User: The target is a prophage protein from Citrobacter rodentium.

Target sequence: MITPKEAEKRTREIVAEYISVCGCENPNHIRQVLIKLISMASHAIVATNGLDQAIYALHATSDHLRKLPPLYELEITEEGHVRIIGVSRH

Starting antibody Fv: VH: QVQLLESGGKLVKPGGSLRLSCAASGFTIRLSMMIWIRQAPGKGLEWISYIQQLEGKTIYADSLMGRFTISRDNAKNSLYLQMNSLRTEDTAVYYCARRNVGVDPETLTPEVTVHWGQGTLVTVSS VL: DIVMTQSPLSLPVTPGEPASISCRSSQSLVNSDGETLLEWYLQKPGQSPQLLIYLASNRASGVPDRFSGSGSGTDFTLKISRVEAEDAGVYYCMQTLEYPRTFGGGTKVEIK

Structure prediction before any mutation:
């Protein structure tokens, strides 16, 4: 079985490749197609391990995301929308 | 490395026809939004048409009035522009371009990239 | 079609000084998700165009941080904080909100 670092690297490449074939015209389309990916991955967990395992995985992922540092610098426009203004560097 | 090489530009009489080619390397043309853009001598850029990834939906600038057809050959990894009923105002350098909207796999941050060929000159005159 | 209007048409600049280029659209370029669908391109003498800025303010990969874009709605600005000789060329704005895509008329930046 591959190492956790190798699995993360492969998963990052798979996510980037999936987005690249979805026909995104503008960056907001990335969010839309990733929501579909999240949905389909969760359905696969339901099919293999049942609904409770899928729900647990989604909650665990949500809790983990709350602990991550921001990846982007954001601003709120005069219209109240969120806009990406930079890429955080670590 | 992404490269785009246009060819087929030449002198054509008004009313004539011409097909431009764009050879792509370093990426799979079916998986990219491919675009034709032209620039008349001493003038600005004009968007002409595009062909969408995968299914290949096409859209054209209204000013072309159905005279141009964008197409691709996925096996040859090439983009084409068929130009019919040419007019003197079609005289321009024609660029093919690749637009990609994706993420950097290392950071997962959004990226927009555009690659351009060097262009091919079409001259329409008597 | 969305009309894109640039000013000035020509901009002579002394090296090391700032430059500012304006672009205006005939309608708002903000989509339903709040993105401002405006891009900036540079065409250096004798070269093909290159992308500088997308979404009005995001620098494309490899673009120096002396370039910055701003604006929302219908009025947009590209700024170069300290112009270098290699920045000479024609700058174009382009809307990506709807088809057909449309460019501004261009602003020629000349190094004096």
């Amino acid at each position: 079985m591959i190492t956790p670092k190798e699995a993360e690297k492969r998963t990052r490449e798979i996510v980037a490749e999936y987005i690249s074939v979805c026909g995104c015209e503008n960056p907001n389309h990335i969010r839309q197609v990733l929501i579909k990916l999240i949905s389909m991955a969760s359905h696969a967990i339901v099919a293999t391990n049942g609904l409770d395992q899928a729900i647990y995985a989604l909650h665990a992922t949500s809790d983990h995301l709350r602990k991550l540092p921001p990846l982007y610098e954001l601003e709120i426009t005069e219209e109240g929308h969120v806009r990406i203004i930079g890429v955080s560097r670590h | 490395q992404v490269q785009l090489l246009e060819s087929g530009g030449k002198l054509v009489k008004p009313g004539g026809s011409l097909r431009l080619s764009c050879a792509a390397s370093g990426f799979t043309i079916r998986l990219s939004m491919m675009i034709w853009i032209r620039q008349a001598p001493g003038k600005g850029l004009e968007w002409i048409s595009y062909i969408q990834q995968l299914e290949g939906k096409t859209i054209y600038a209204d000013s072309l009035m159905g005279r141009f057809t964008i197409s691709r050959d996925n096996a040859k990894n090439s983009l084409y522009l068929q130009m019919n009923s040419l007019r003197t105002e079609d005289t321009a350098v024609y660029y093919c371009a690749r637009r990609n909207v994706g993420v950097d796999p290392e950071t997962l941050t959004p990226e927009v990239t555009v690659h351009w060929g060097q262009g091919t000159l079409v001259t329409v005159s008597s | 079609d969305i009309v894109m209007t640039q000013s000035p048409l020509s901009l002579p600049v002394t090296p090391g000084e700032p430059a500012s280029i304006s672009c205006r659209s005939s309608q708002s370029l903000v989509n339903s998700d709040g993105e401002t669908l405006l891009e900036w391109y540079l065409q250096k003498p004798g070269q093909s165009p290159q992308l500088l800025i997308y979404l009005a303010s995001n620098r494309a990969s490899g673009v120096p941080d002396r370039f910055s874009g701003s604006g929302s709605g219908t009025d947009f600005t590209l700024k170069i904080s300290r112009v270098e000789a290699e920045d000479a060329g024609v700058y174009y704005c382009m809307q990506t909100l709807e088809y057909p895509r449309t460019f501004g008329g261009g602003t020629k930046v000349e190094i004096k």

Model: All structures and outcomes here are computed predictions from a model, not measured results.

User: Number each chain sequentially, with H: for heavy, L: for light and no prefix for the target. Is H:V103Y/L:D33F/L:S57F/L:Y99H expected to bind less well than the start?

Model: Yes, weaker binding is predicted. No reliable pose emerges, so any explanation is inference. Tyrosine may crowd the hydrophobic spot that H:V103 fills against A16, I19 and I30, and phenylalanine cannot reproduce L:D33's salt bridge to R31. The start remains the working design.

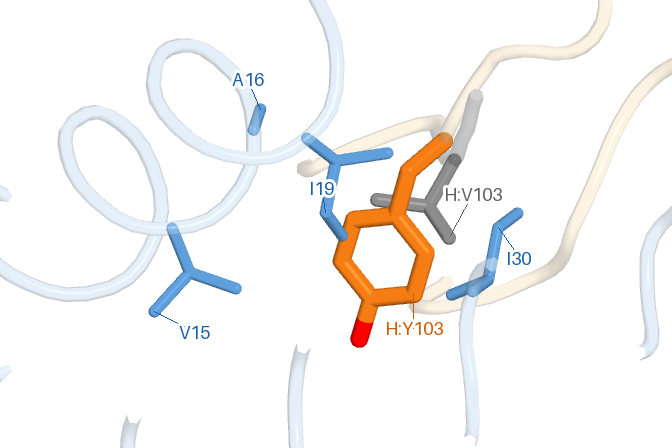
H:V103Y near A16, I19 and I30, with the old side chain gray, the new one orange and target residues blue. In every panel, a dashed line is a polar contact in that particular model; the text goes by what most predictions agree on, which may be fewer bonds.

User: Does H:L31I/L:D33W/L:L37V disrupt association?

Model: Yes, association is predicted to suffer, and the model cannot place this variant with confidence. Tryptophan is a bulky substitute for an aspartate serving N28 and R31, while a shorter L:V37 may no longer reach N26.

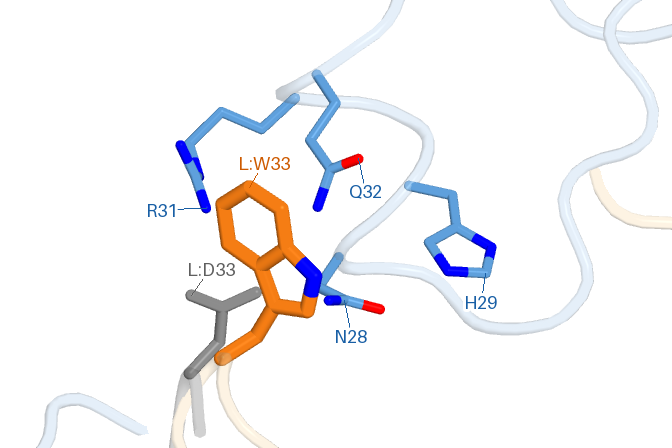
L:D33W near N28 and R31, with the variant laid onto the earlier pose.

User: What would you expect from H:L54W/H:V101Y/L:D33E?

Model: Expect roughly unchanged binding. H:W54 gains a hydrogen bond to the V21 backbone, and H:Y101 covers the same C24–P27 stretch and I30 as valine. But the pose shifts, and the R31 salt bridge goes, along with hydrogen bonds from H:Y50 and H:R99 to E25. Gains and losses seem to cancel, and the working design stays.

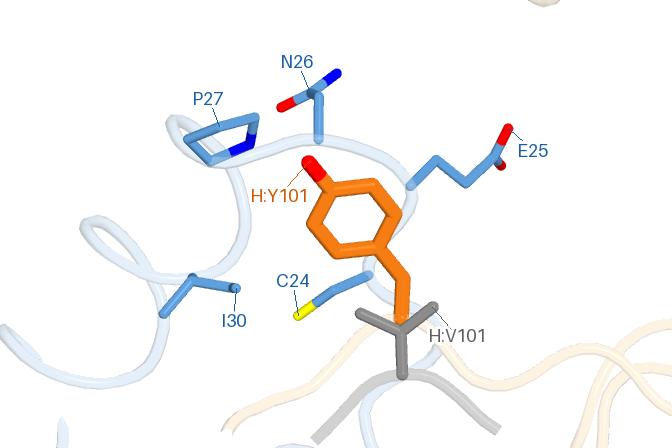
H:V101Y beside C24–P27 and I30.

User: Would one expect H:G102A/H:L108S/L:E35I to bind less well than the working design?

Model: Yes, a weaker complex is predicted. In CDR-L1, isoleucine still touches N28 but cannot make glutamate's hydrogen bond to its backbone. H:S108 loses a faint contact with V15, and H:Y50 lets go of E25. A new bond from L:D33 to Q32 apparently cannot compensate.

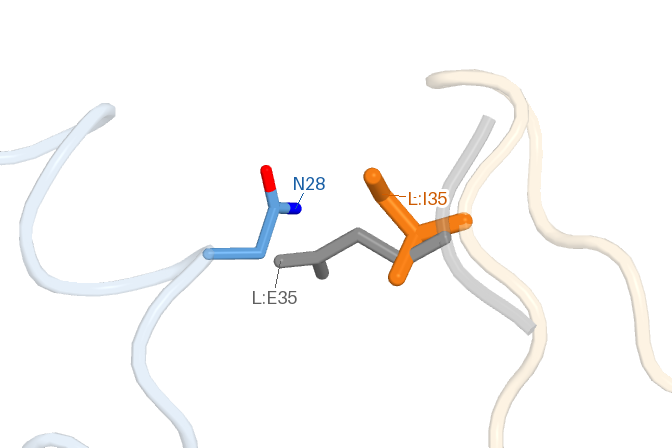
L:E35I at N28, with the old binder laid onto the new pose.

User: Is association disrupted by H:V101I/H:G102S/H:P110T/L:D33S?

Model: Yes, it is predicted to weaken. With no dependable pose, the cause is unclear. Replacing both a glycine and a proline could reshape CDR-H3, which lies against I30, and serine gives up the charge that pairs with R31.

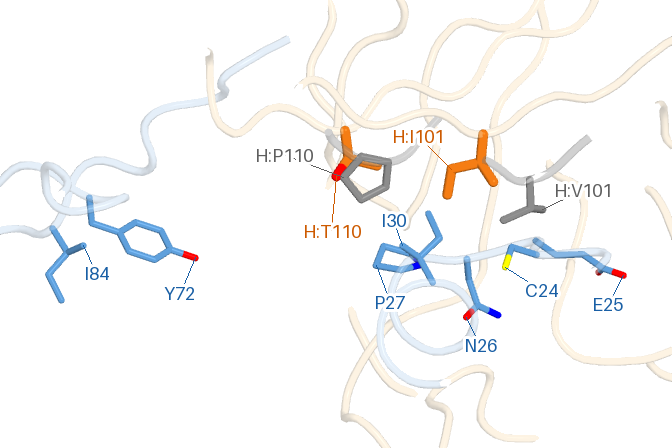
H:V101I and H:P110T with C24–P27, I30, Y72 and I84.

User: What if H:N100S/H:V101Y/L:N58W is applied?

Model: Weaker binding is expected. L:W58 reaches a new hydrophobic patch at Y72, I84 and V87, but the original site frays. Position H:101 loses C24, H:V112 leaves P27, and both the H:R99 bond to E25 and the R31 salt bridge disappear. Extra surface elsewhere seems a poor trade.

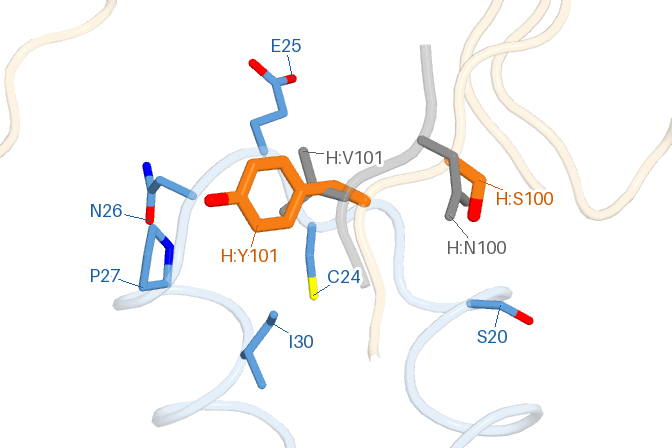
H:V101Y and H:N100S near S20, C24–P27 and I30.

User: Is H:L31N/H:K57E/H:V101F/L:L37Y predicted to bind less well than the working design?

Model: No, better binding is predicted, and this becomes the working design. H:N31 and L:Y37 keep the leucines' contacts with V21 and N26 while adding hydrogen bonds to E17 and N26, respectively. H:F101 lays a ring over valine's footprint, and H:E57 makes no steady contact. H:Q53 and H:N100 now bond to S20, though H:Y50 releases E25. The added polar anchors plausibly help, but no single mutation can be credited.

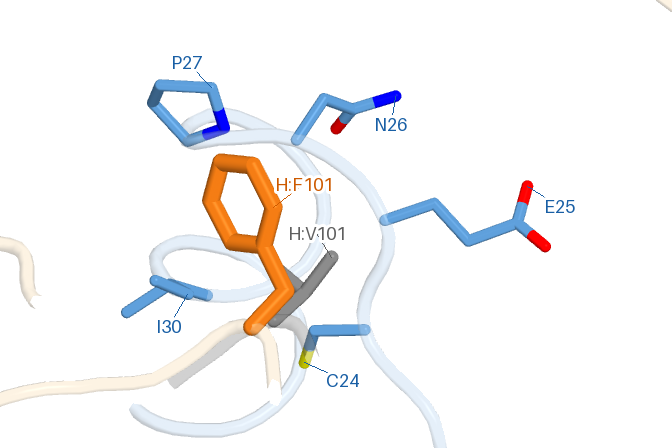
H:V101F against C24–P27 and I30.

User: Does H:L108T/L:D33L/L:Y37W/L:Y99N disturb association with the target?

Model: Yes, severely, in the prediction, which finds no trustworthy pose. In the working design L:D33 and L:Y37 hydrogen-bond to N26, and L:Y99 to E25. Changing them together probably strips this target loop of well-placed polar partners.

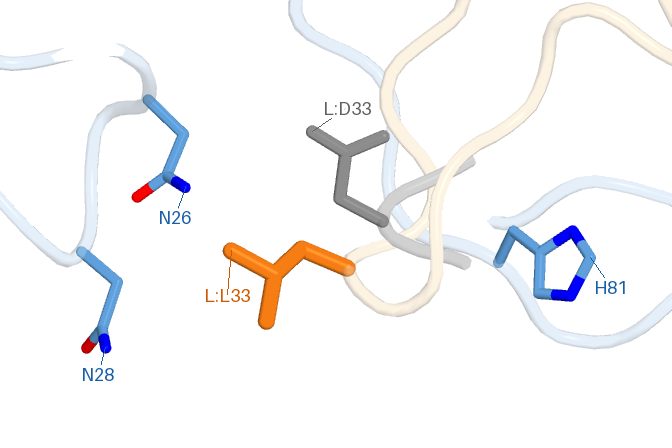
L:D33L near N26, N28 and H81.

User: What would you expect of H:L54E/H:L108V/L:R59D?

Model: Much weaker binding is expected, with the placement unresolved. H:L54 rests on V21 and H:L108 on R12, while L:R59 has no steady contact. Added negative charge near a target loop bearing E25 might be unwelcome, but that is conjecture.

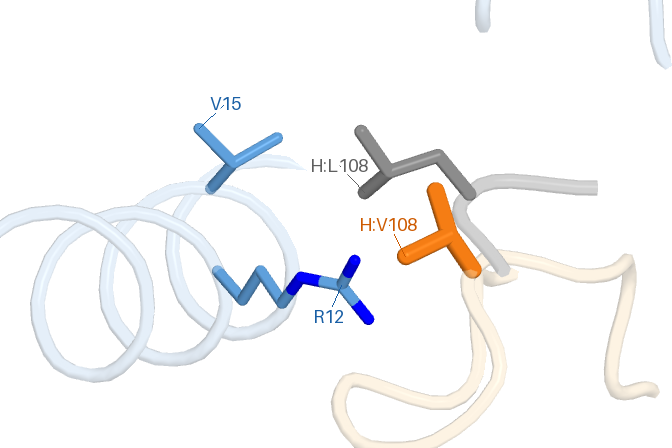
H:L108V near R12 and V15.

User: Is H:M33W/L:D33T/L:S57D/L:R101L expected to bind less well?

Model: Yes, far weaker binding is predicted. Leucine at L:101, in CDR-L3, forfeits the salt bridge to E25, and L:T33 drops the bond to N26. H:W33 leans on E25 without offering a countercharge. L:D57 pairs with R83, but that outlying bridge appears to be no substitute.

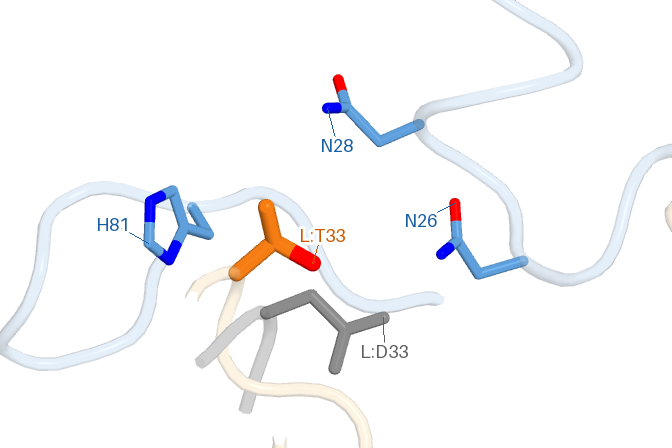
L:D33T near N26, N28 and H81.

User: Does H:F101L/L:S32H/L:Y37V/L:R101Y disrupt association?

Model: Yes, modelled association weakens. H:L101 misses P27, L:V37 falls short of N26, and L:Y101 cannot form the E25 salt bridge. The pose moves and the hydrogen bonds to S20 vanish, suggesting that a looser hold on the loop also unsettles the neighbouring helix contacts.

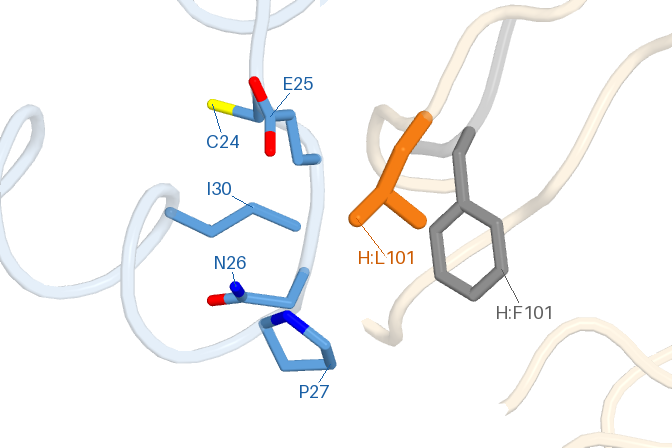
H:F101L beside C24–P27 and I30.

User: What happens with H:N100Q/H:G102M/L:E35Y/L:L55I?

Model: Expect a large drop in binding. H:M102 only grazes the helix around A16–S20, and the pose shifts, perhaps to make room for a side chain where glycine had none. L:Y35 meets P27 and I84, and H:Q100 bonds to the S20 backbone, but H:Q53 loses its bond there, H:L54 leaves V21 and H:F101 leaves C24.

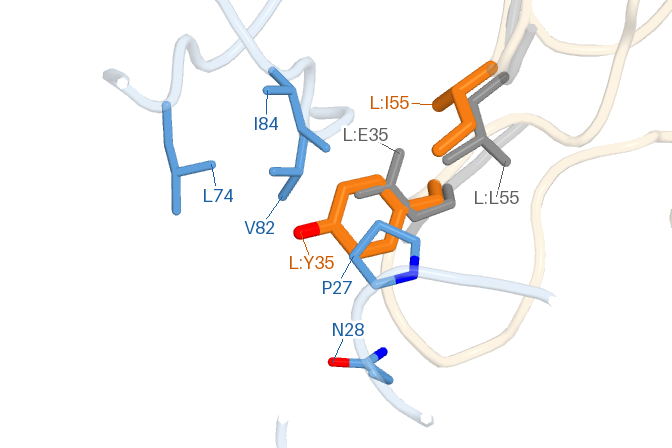
L:E35Y and L:L55I near P27, N28 and I84, with the old binder laid onto the new pose.

User: Would one anticipate H:F101V/H:P110L/L:Y99K to trail the working design?

Model: Yes, its predicted binding is much weaker. L:K99 forms a salt bridge with E25 and H:L110 meets P27, but H:V101 loses C24, P27 and I30, and L:Y37 no longer bonds to N26. Valine covers those residues in the starting design, so its fit seems to depend on its surroundings.

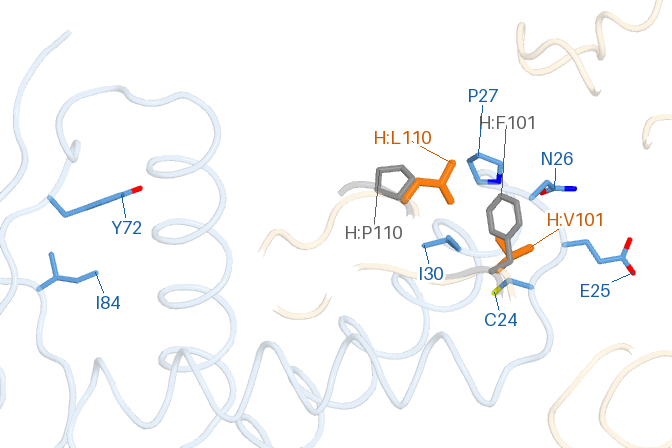
H:F101V and H:P110L with C24–P27, I30 and Y72.

User: Does H:Y50R/H:P110L/L:D33K disrupt association?

Model: No, association is predicted to improve, making this the working design. In CDR-H2, H:R50 replaces an idle tyrosine and joins L:R101 in salt-bridging E25. L:K33 trades a hydrogen bond to N26 for contact with N28, and H:L110 leaves Y72 to brush I30. The added charge pair is an appealing explanation, though this step does not isolate it.

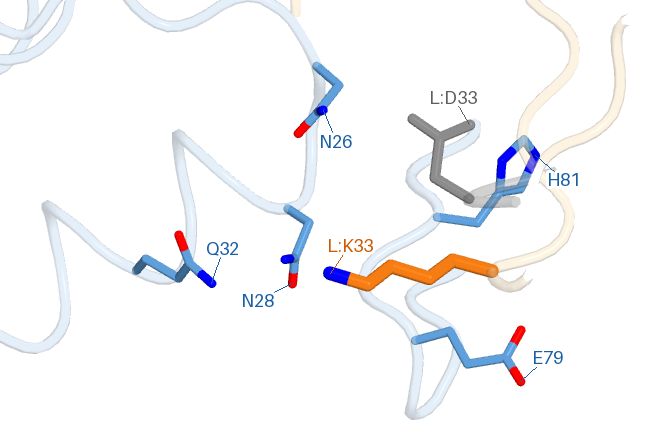
L:D33K near N26, N28 and E79.

User: What would you expect if H:Q53Y/H:F101Q/L:K33R were applied?

Model: Much weaker binding is expected. Polar H:Q101 keeps only C24 and N26, abandoning E25 and the nonpolar P27 and I30. H:Y53 moves its backbone bond from S20 to C22. L:R33 hydrogen-bonds to N28 but sits close to R31, where like charges may repel.

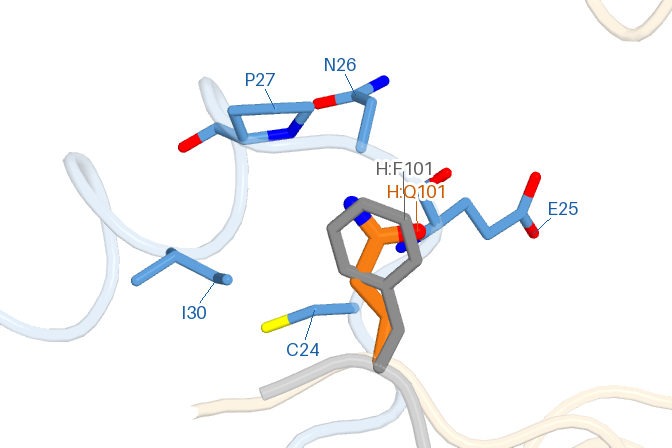
H:F101Q beside C24–P27 and I30.

User: Would one expect H:L54N/H:G102A/H:V103R/H:T107L to bind less well than the working design?

Model: Yes, a steep decline is predicted. H:R103 leaves A16 and I19 for a salt bridge with E73, and H:P105 also loses A16 as the pose shifts. H:N54 exchanges contact with V21 for a bond to the S20 backbone. This helix face apparently needs its nonpolar partners.

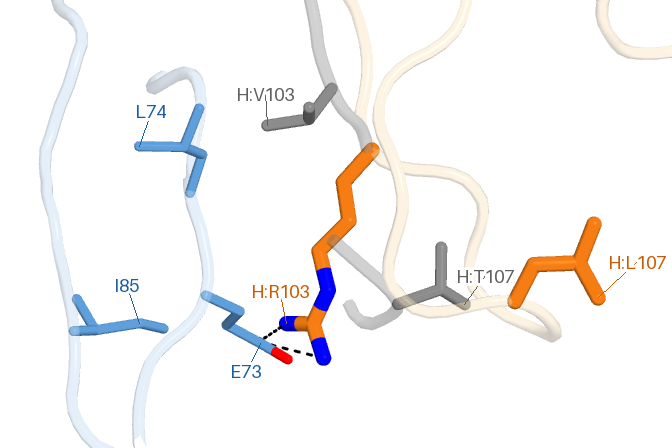
H:V103R and H:T107L near E73, L74 and I85, with the old binder laid onto the new pose.

User: Is association disrupted by H:G102I/L:K33L/L:L55F?

Model: Yes, it is predicted to suffer badly, and no credible pose is found. Isoleucine may not fit where H:G102 skims I19 and I30. Phenylalanine could also crowd P27, and leucine removes a charge from the polar surroundings of N28.

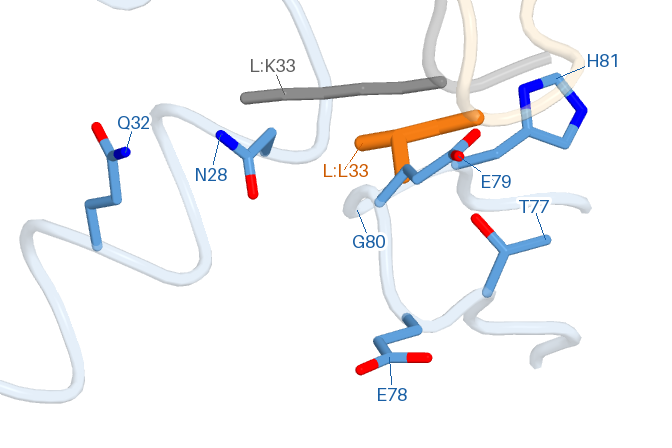
L:K33L near N28, Q32 and E79, with the variant laid onto the earlier pose.

User: What would you expect from H:F101H/H:E106S/H:T107Y/L:R101G?

Model: Far weaker binding is expected, with no settled placement. Glycine deletes L:R101's salt bridge to E25, and histidine is smaller and more polar than the phenylalanine covering P27 and I30. H:E106 bonds to R12 through its backbone, so the effect of serine is harder to judge.

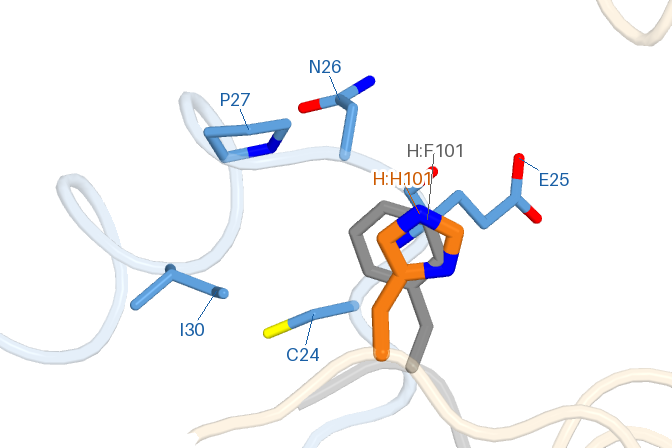
H:F101H near C24–P27 and I30.

User: Which design is best overall, and what does this target want?

Model: The best carries H:L31N/H:K57E/H:V101F/L:L37Y and H:Y50R/H:P110L/L:D33K. It is predicted to bind far better than the start, with a confidently modelled interface.

Its sequence: VH: QVQLLESGGKLVKPGGSLRLSCAASGFTIRNSMMIWIRQAPGKGLEWISRIQQLEGETIYADSLMGRFTISRDNAKNSLYLQMNSLRTEDTAVYYCARRNFGVDPETLTLEVTVHWGQGTLVTVSS VL: DIVMTQSPLSLPVTPGEPASISCRSSQSLVNSKGETYLEWYLQKPGQSPQLLIYLASNRASGVPDRFSGSGSGTDFTLKISRVEAEDAGVYYCMQTLEYPRTFGGGTKVEIK

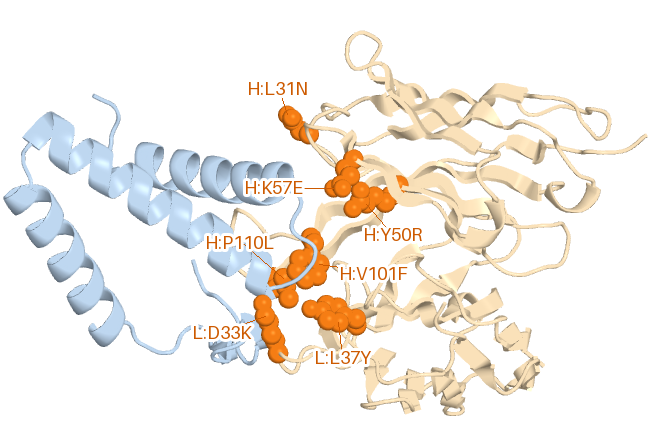
The whole final complex, with the target pale blue, the binder pale orange and changed side chains as orange spheres.

The predictions favor a close hold on the G23–N26 loop. E25 takes positive charges from H:R50 and L:R101, plus a hydrogen bond from L:Y99. A nonpolar ring at H:101 spans C24–P27 and I30, while L:Y37 meets N26, L:L55 meets P27 and L:K33 meets N28.

Along the preceding helix, they favor compact nonpolar side chains at H:103 and H:105 against A16, leucine at H:54 against V21, and amides at H:53 and H:100 to hydrogen-bond with S20.

They disfavor replacing H:G102, removing L:R101, putting smaller or polar residues in place of H:F101, and trading central contacts for outlying ones. Because mutations always come in groups, each preference is an inference from recurring patterns.